Designing a minibinder against a Streptomyces Aha1-like domain

An aspartate on one of the target's helices is the most distinctive residue of this site: in the starting model it pairs with two binder arginines at once, amid a largely acidic surface. The target is an Activator of Hsp90 ATPase homologue 1/2-like C-terminal domain-containing protein from Streptomyces.

Target sequence: MAEQIPPGTSTSHGDTHTVRFVVPLAHPEERVWLALTTPGGLRGWLAEAEVLQARLGGAVTLRWLNTKPATVVSGTVTAWDVERIVEYTVEVHGRMRFHIEPGGPPGSTVLRFTNEFRGTDDLRLDCLAGWHDHFTYLADFLDGRAADWAAWSRERWQDLRDRYEARDFGAT

Starting binder, 79 residues: RSIVKKFKFDFFDIRQLFYQGPSTPEEYEELKSLAEDYYDKVEDALDDEDNGLTPKDRKALRSLLKRAQELIDEIEEEM

Backbone model:
Amino acid sequence: MAEQIPPGTSTSHGDTHTVRFVVPLAHPEERVWLALTTPGGLRGWLAEAEVLQARLGGAVTLRWLNTKPATVVSGTVTAWDVERIVEYTVEVHGRMRFHIEPGGPPGSTVLRFTNEFRGTDDLRLDCLAGWHDHFTYLADFLDGRAADWAAWSRERWQDLRDRYEARDFGAT
Amino acid sequence: RSIVKKFKFDFFDIRQLFYQGPSTPEEYEELKSLAEDYYDKVEDALDDEDNGLTPKDRKALRSLLKRAQELIDEIEEEM
């Protein structure tokens, strides 16, 4: 792929799974914050925010645009520290925490992501592939190329999932 | 499209219906039937010696068969 996202990792304790990504982005923290916290931003790489009350304890409803019929999940904003931390906790996908840090080069960002949820091993692998795919779109969105959800390909997602399932991807 | 890739895409679709959380007992029954039909199709493909599947393909289908059974069990737990 032209844009390469470092592979994610996961840990599990019983049926509780934690998925982690560290995503270097060649964009300033302020741009990354807007991509994570506005409906226009989120639609460009993740989901339609049908509801987004942008504050701690606010309601959030996300509609995934890469499935038919679209999956809708609801929850709340469970962390909010402007330009540093946002966390959404929703049905199914659980706690989704985004931590924004300055990158090494000026004008760059390191995004540290954690997703914690209860579920099967299938859900864990689905989430690793899903977040990897979405973070590729985030990089494109910040470069000015919003996702075309009508053209979303299950093939890329499935290839990522197969790679995570093979046990070597994300382990090194 | 290969046979295995079609089965993987079909499983993705069924799994997404489960994640959406059916609203009624009838919707859960329909989803269970869909997952059971999927299981049977994968099993039939595994039993067919003449369909040109490689050992790698058959390993992938056996994995899908196991995942389909687990999904059926998950659906039944919600019922």

That aspartate is D122, and the binder meets the site with helices 1 and 3. Each step makes one or more mutations in the current lead, the best binder so far. All structures and outcomes here are computed, not measured, and real binding may differ.

Step 1. R15N replaces a helix 1 arginine that forms a salt bridge with target D122. All told, the variant is predicted to bind much more weakly than the starting design. The model cannot place it reliably, so there are no new contacts to read. A short, neutral asparagine probably lacks both the reach and the charge for this acidic patch.

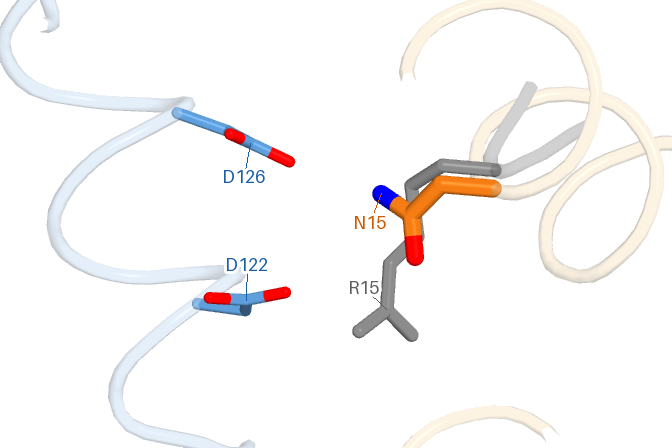
R15N laid onto the earlier pose, with the old side chain gray, the new one orange, and target D122 and D126 blue. Here and below, any dashes link polar atoms that lie close in one sampled model; a bond that most other predictions lack is treated as absent in the text.

Step 2. D13W, Y19R, R67Y and E74L come together. Binder D13 and R67 pair with target R154 and D122 respectively, binder Y19 meets target L123 and D126, and binder E74 rests against target T120. The model reports severely impaired binding. No dependable arrangement emerges. Losing two charge pairs is a plausible cause, but no single mutation can be blamed.

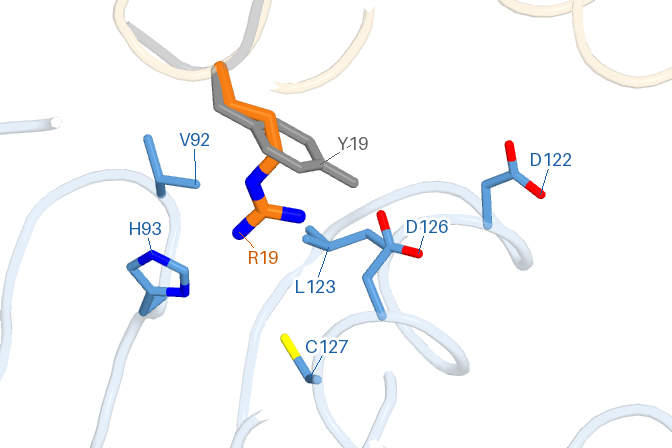
Y19R laid onto the earlier pose, near target V92, L123 and D126.

Step 3. K8R alters a helix 1 lysine that lies against target Q158 and pairs with D162. After this mutation, the binder is expected to hold on far more loosely than the current lead. Its placement is uncertain, and since the charge is preserved, the contacts do not explain the loss.

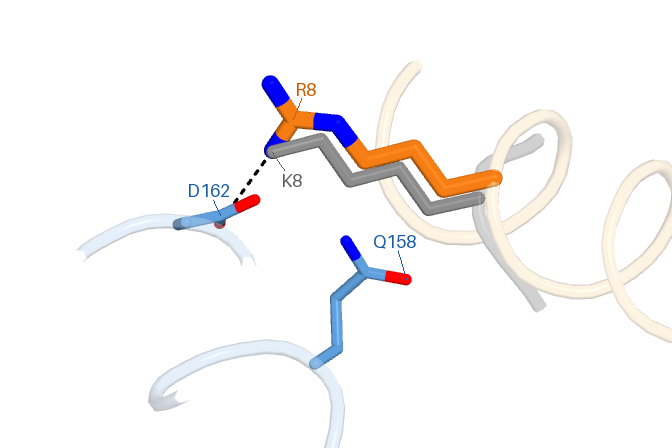
K8R beside target Q158 and D162.

Step 4. F12Q removes a helix 1 ring nestled against target W152, R154 and W157. It leaves the modelled hold looser than that of the current lead. The new contacts are unresolved, but polar glutamine is presumably a poor substitute for an aromatic ring among tryptophans.

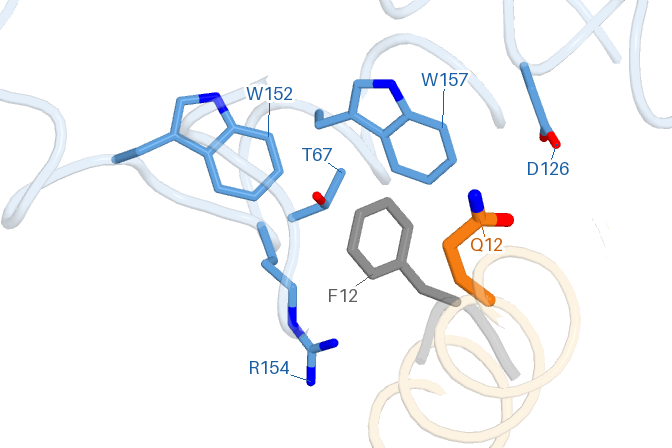
F12Q with target W152, R154 and W157.

Step 5. S63Y enlarges a helix 3 serine that only grazes target E165. Under this mutation, predicted binding is much worse. The model settles on no clear complex; a bulky, rigid ring may be hard to accommodate here.

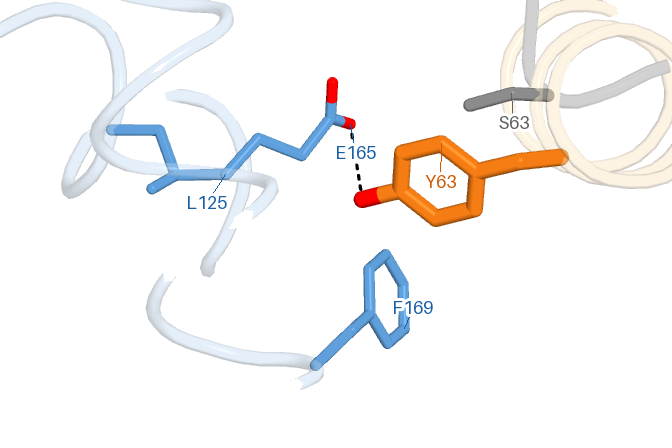
S63Y near target L125, E165 and F169.

Step 6. Q20L changes a helix 1 glutamine that sits against P69 in a target loop. The variant's computed affinity comes out far behind that of the current lead, still the starting design. No trustworthy geometry results. Leucine might seem a good partner for proline, so the old contact offers little explanation.

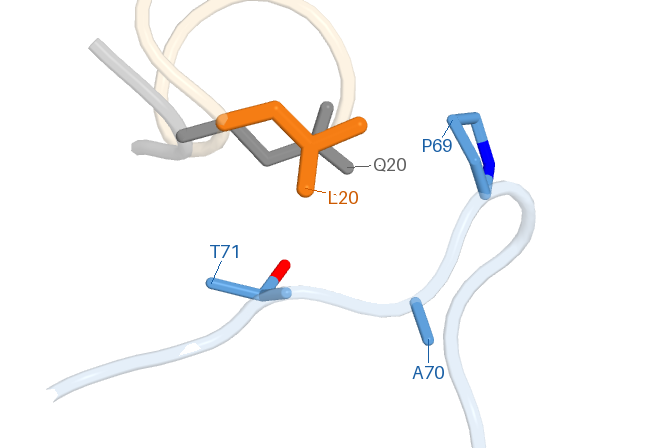
Q20L alongside target P69, A70 and T71.

Step 7. F18Y, Q20R, R67K and E74W are combined. Binder F18 has no consistent target contact, while Q20, R67 and E74 meet target P69, D122 and T120 respectively. All told, this variant is predicted to bind far more strongly, and it becomes the current lead with all four mutations.

Binder Y18 still has no regular partner, but R20 spans target P69 and T71, K67 pairs with target D122 and E165, and W74 covers target D15, G119 and T120. Elsewhere, binder R15 gains a salt bridge to target D126, though it nears the like-charged R161, and binder Y19 reaches target V92. Binder F9 loses a backbone hydrogen bond to target R154, and binder F12 and Q16 part from target W152 and T67. Broader loop packing and the removal of a negative charge may explain the gain, although no mutation is isolated.

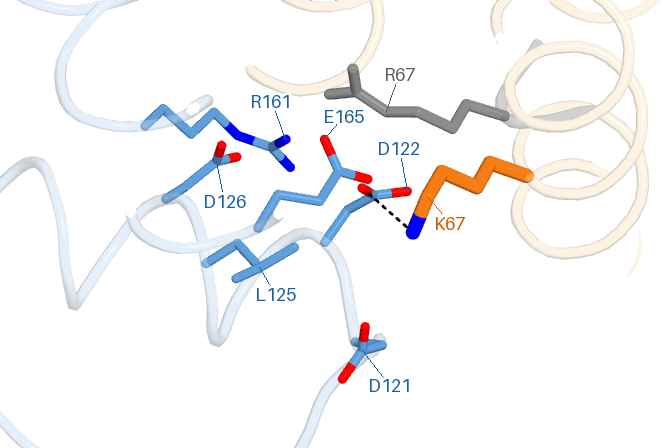
R67K among target D121, D122, R161 and E165.

Step 8. F9L, F12W, Y19F and R20E all fall in helix 1. Binder F9 lies along target R154, E155 and Q158, and F12 against target W157; Y19 hydrogen-bonds to target D126 and the L123 backbone, and R20 touches target P69 and T71. The model returns heavily impaired binding. It offers no reliable contacts. Deleting the tyrosine hydroxyl and adding negative charge near an acidic site are both suspects.

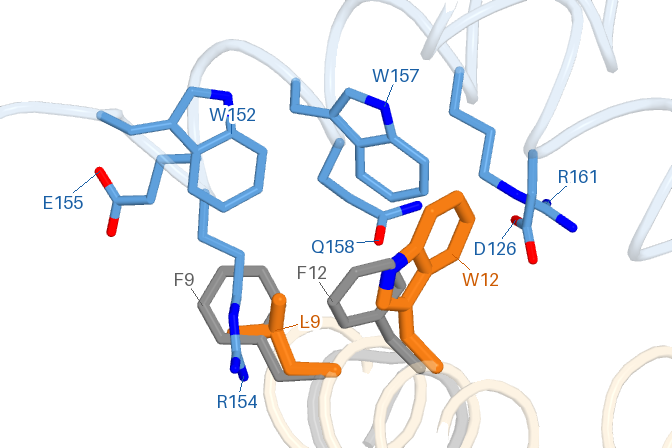
F12W and F9L laid onto the earlier pose, with target R154, E155, W157 and Q158.

Step 9. F9D, R15Q, K67R and W74A span both contacting helices. Binder F9 rests on the target helix around E155, R15 pairs with target D126, K67 with target D122 and E165, and W74 covers the target loops around G119. After these mutations, the predicted grip is far looser than the current lead's. The binding mode is undefined. Losing two aromatic side chains while making the binder more negative probably matters, but individual effects cannot be separated.

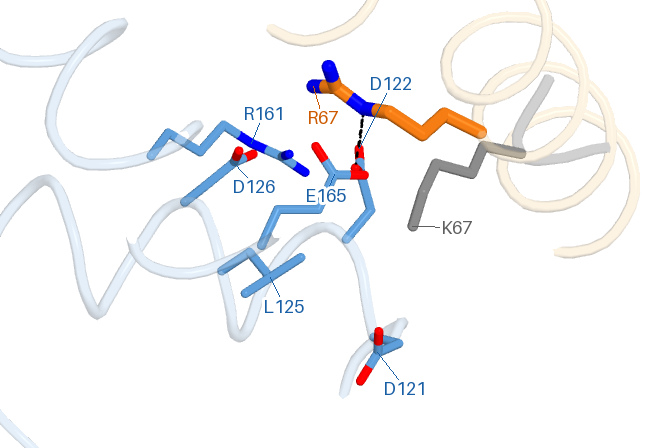
K67R with target D121, D122, D126 and E165.

Step 10. K8Y replaces the lysine that contacts target Q158 and D162. It leaves the computed hold looser than the current lead's. The binder adopts a different pose, in which Y8 hydrogen-bonds to target E165 and leans on A166, F169 and A171. Together with K8R, this suggests that the original arrangement depends on lysine's shape as well as its charge.

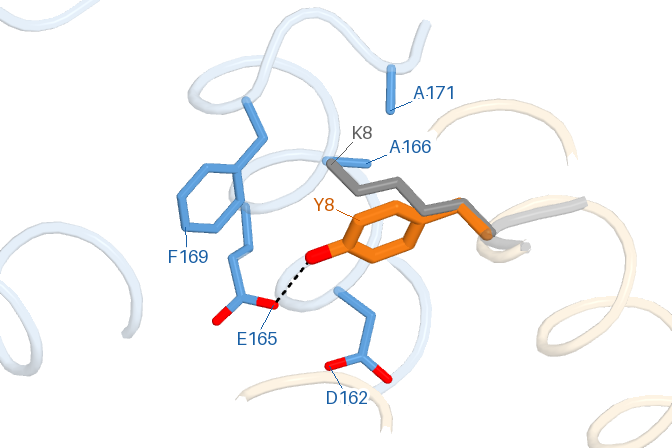
K8Y, with the old binder laid onto the new pose, near target D162, E165, A166, F169 and A171.

Step 11. S63R lengthens a serine that has no persistent target contact in the current lead. Under this mutation, predicted binding is better, and it is carried forward. R63 lies against target E165 and F169, and binder F9 regains its backbone hydrogen bond to target R154. Unlike the tyrosine tried in the starting design, arginine is flexible and positive, which likely suits this acidic helix.

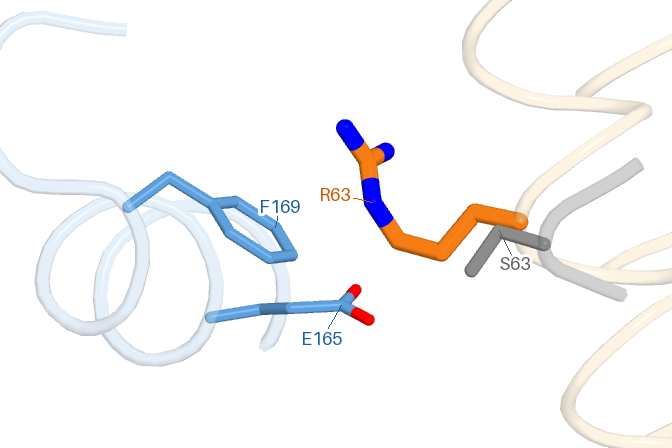
S63R beside target E165 and F169.

Step 12. F11R changes a helix 1 phenylalanine that just brushes target D122. The expected affinity comes out far behind that of the current lead. No convincing complex forms in the model, despite the nearby aspartate. The ring may support the binder's own fold, though the interface contacts cannot establish this.

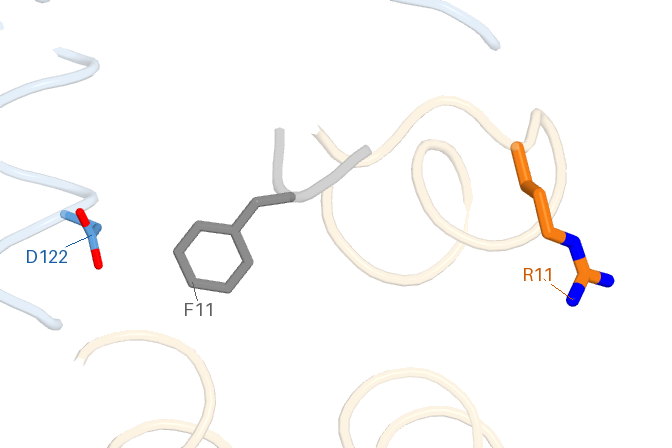
F11R laid onto the earlier pose, near target D122.

Step 13. Y19R, now on its own, replaces the tyrosine that fits against target V92, L123 and D126 and hydrogen-bonds to the latter two. All told, the variant is predicted to bind much more weakly. Its position on the target is unclear. A complementary charge apparently cannot replace the ring's packing and the hydroxyl's placement.

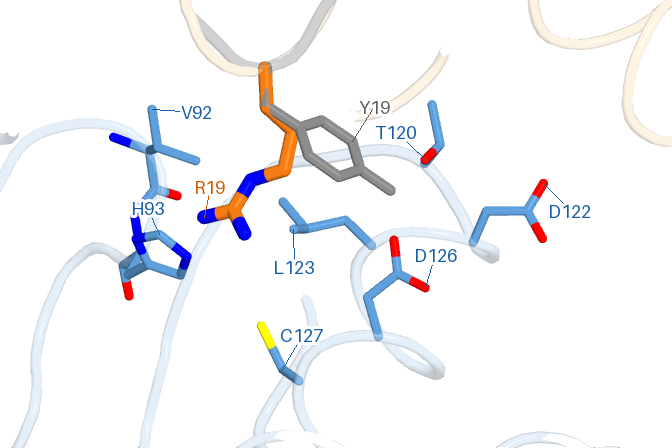
Y19R laid onto the earlier pose, among target V92, D122, L123 and D126.

Step 14. K67R restores the starting residue; in the current lead, the lysine pairs with target D121 and rests against D122. The model shows improved binding, so the mutation is kept. R67 forms salt bridges with target D121, D122 and E165, probably because its broad guanidinium group can span several carboxylates. The same mutation was part of step 9, which shows how little a combined result says about each component.

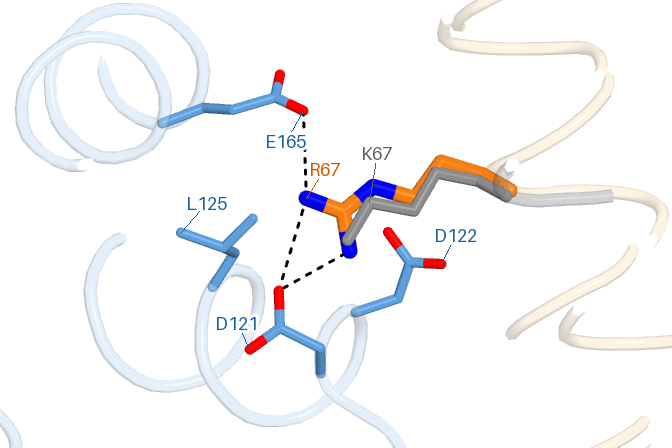
K67R with target D121, D122, L125 and E165.

Step 15. F11R is tried in the updated lead, where the phenylalanine again only skims target D122. It leaves the predicted hold far looser. As in step 12, the variant has no dependable placement, which fits a structural role for the ring without proving one.

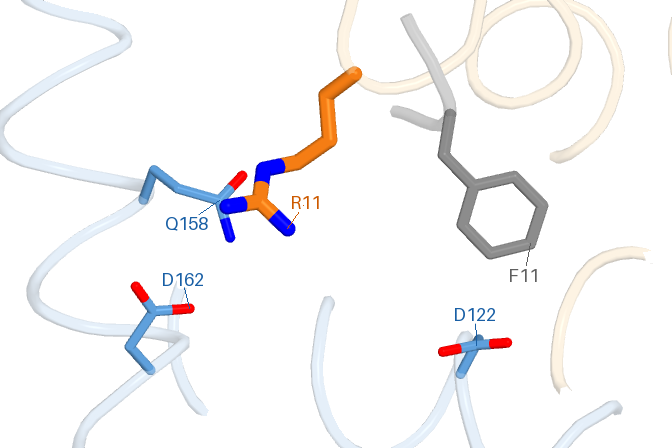
F11R laid onto the earlier pose, with target D122, Q158 and D162.

The best design is the one from step 14, which differs from the start by F18Y, Q20R, S63R and E74W. It is predicted to bind far better than the starting design, and its interface is modelled with confidence.

Final sequence: RSIVKKFKFDFFDIRQLYYRGPSTPEEYEELKSLAEDYYDKVEDALDDEDNGLTPKDRKALRRLLKRAQELIDWIEEEM

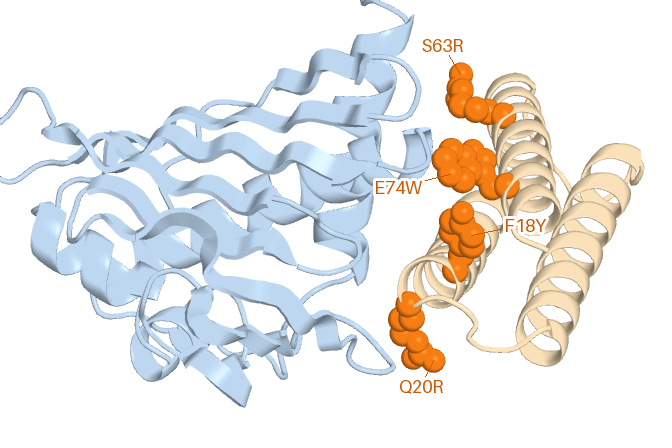
The final complex, with the target pale blue, the binder pale orange, and side chains that differ from the start as orange spheres.

The predictions favor a binder that meets this acidic site with long, positive side chains interspersed with aromatic rings. On helix 1, K5 pairs with target E155 and D159, K8 with target D162, and R15 with target D126, while the acidic D13 answers target R154. Binder F9 and F12 supply rings for the target helix from R154 to Q158, and Y19 adds packing and hydrogen bonds at target L123 and D126. On helix 3, arginine is favored at 63, against target F169, and at 67, among target D121, D122 and E165. Binder R20 and W74 cover the target loops, although their benefit is seen only as part of a group.

The predictions argue against neutral, polar replacements at binder positions 12 and 15, leucine at 20, tyrosine at 63, and arginine or tyrosine at 8. Positive charge is not a universal remedy either: at 11 and 19, the model much prefers the existing aromatic rings to arginine.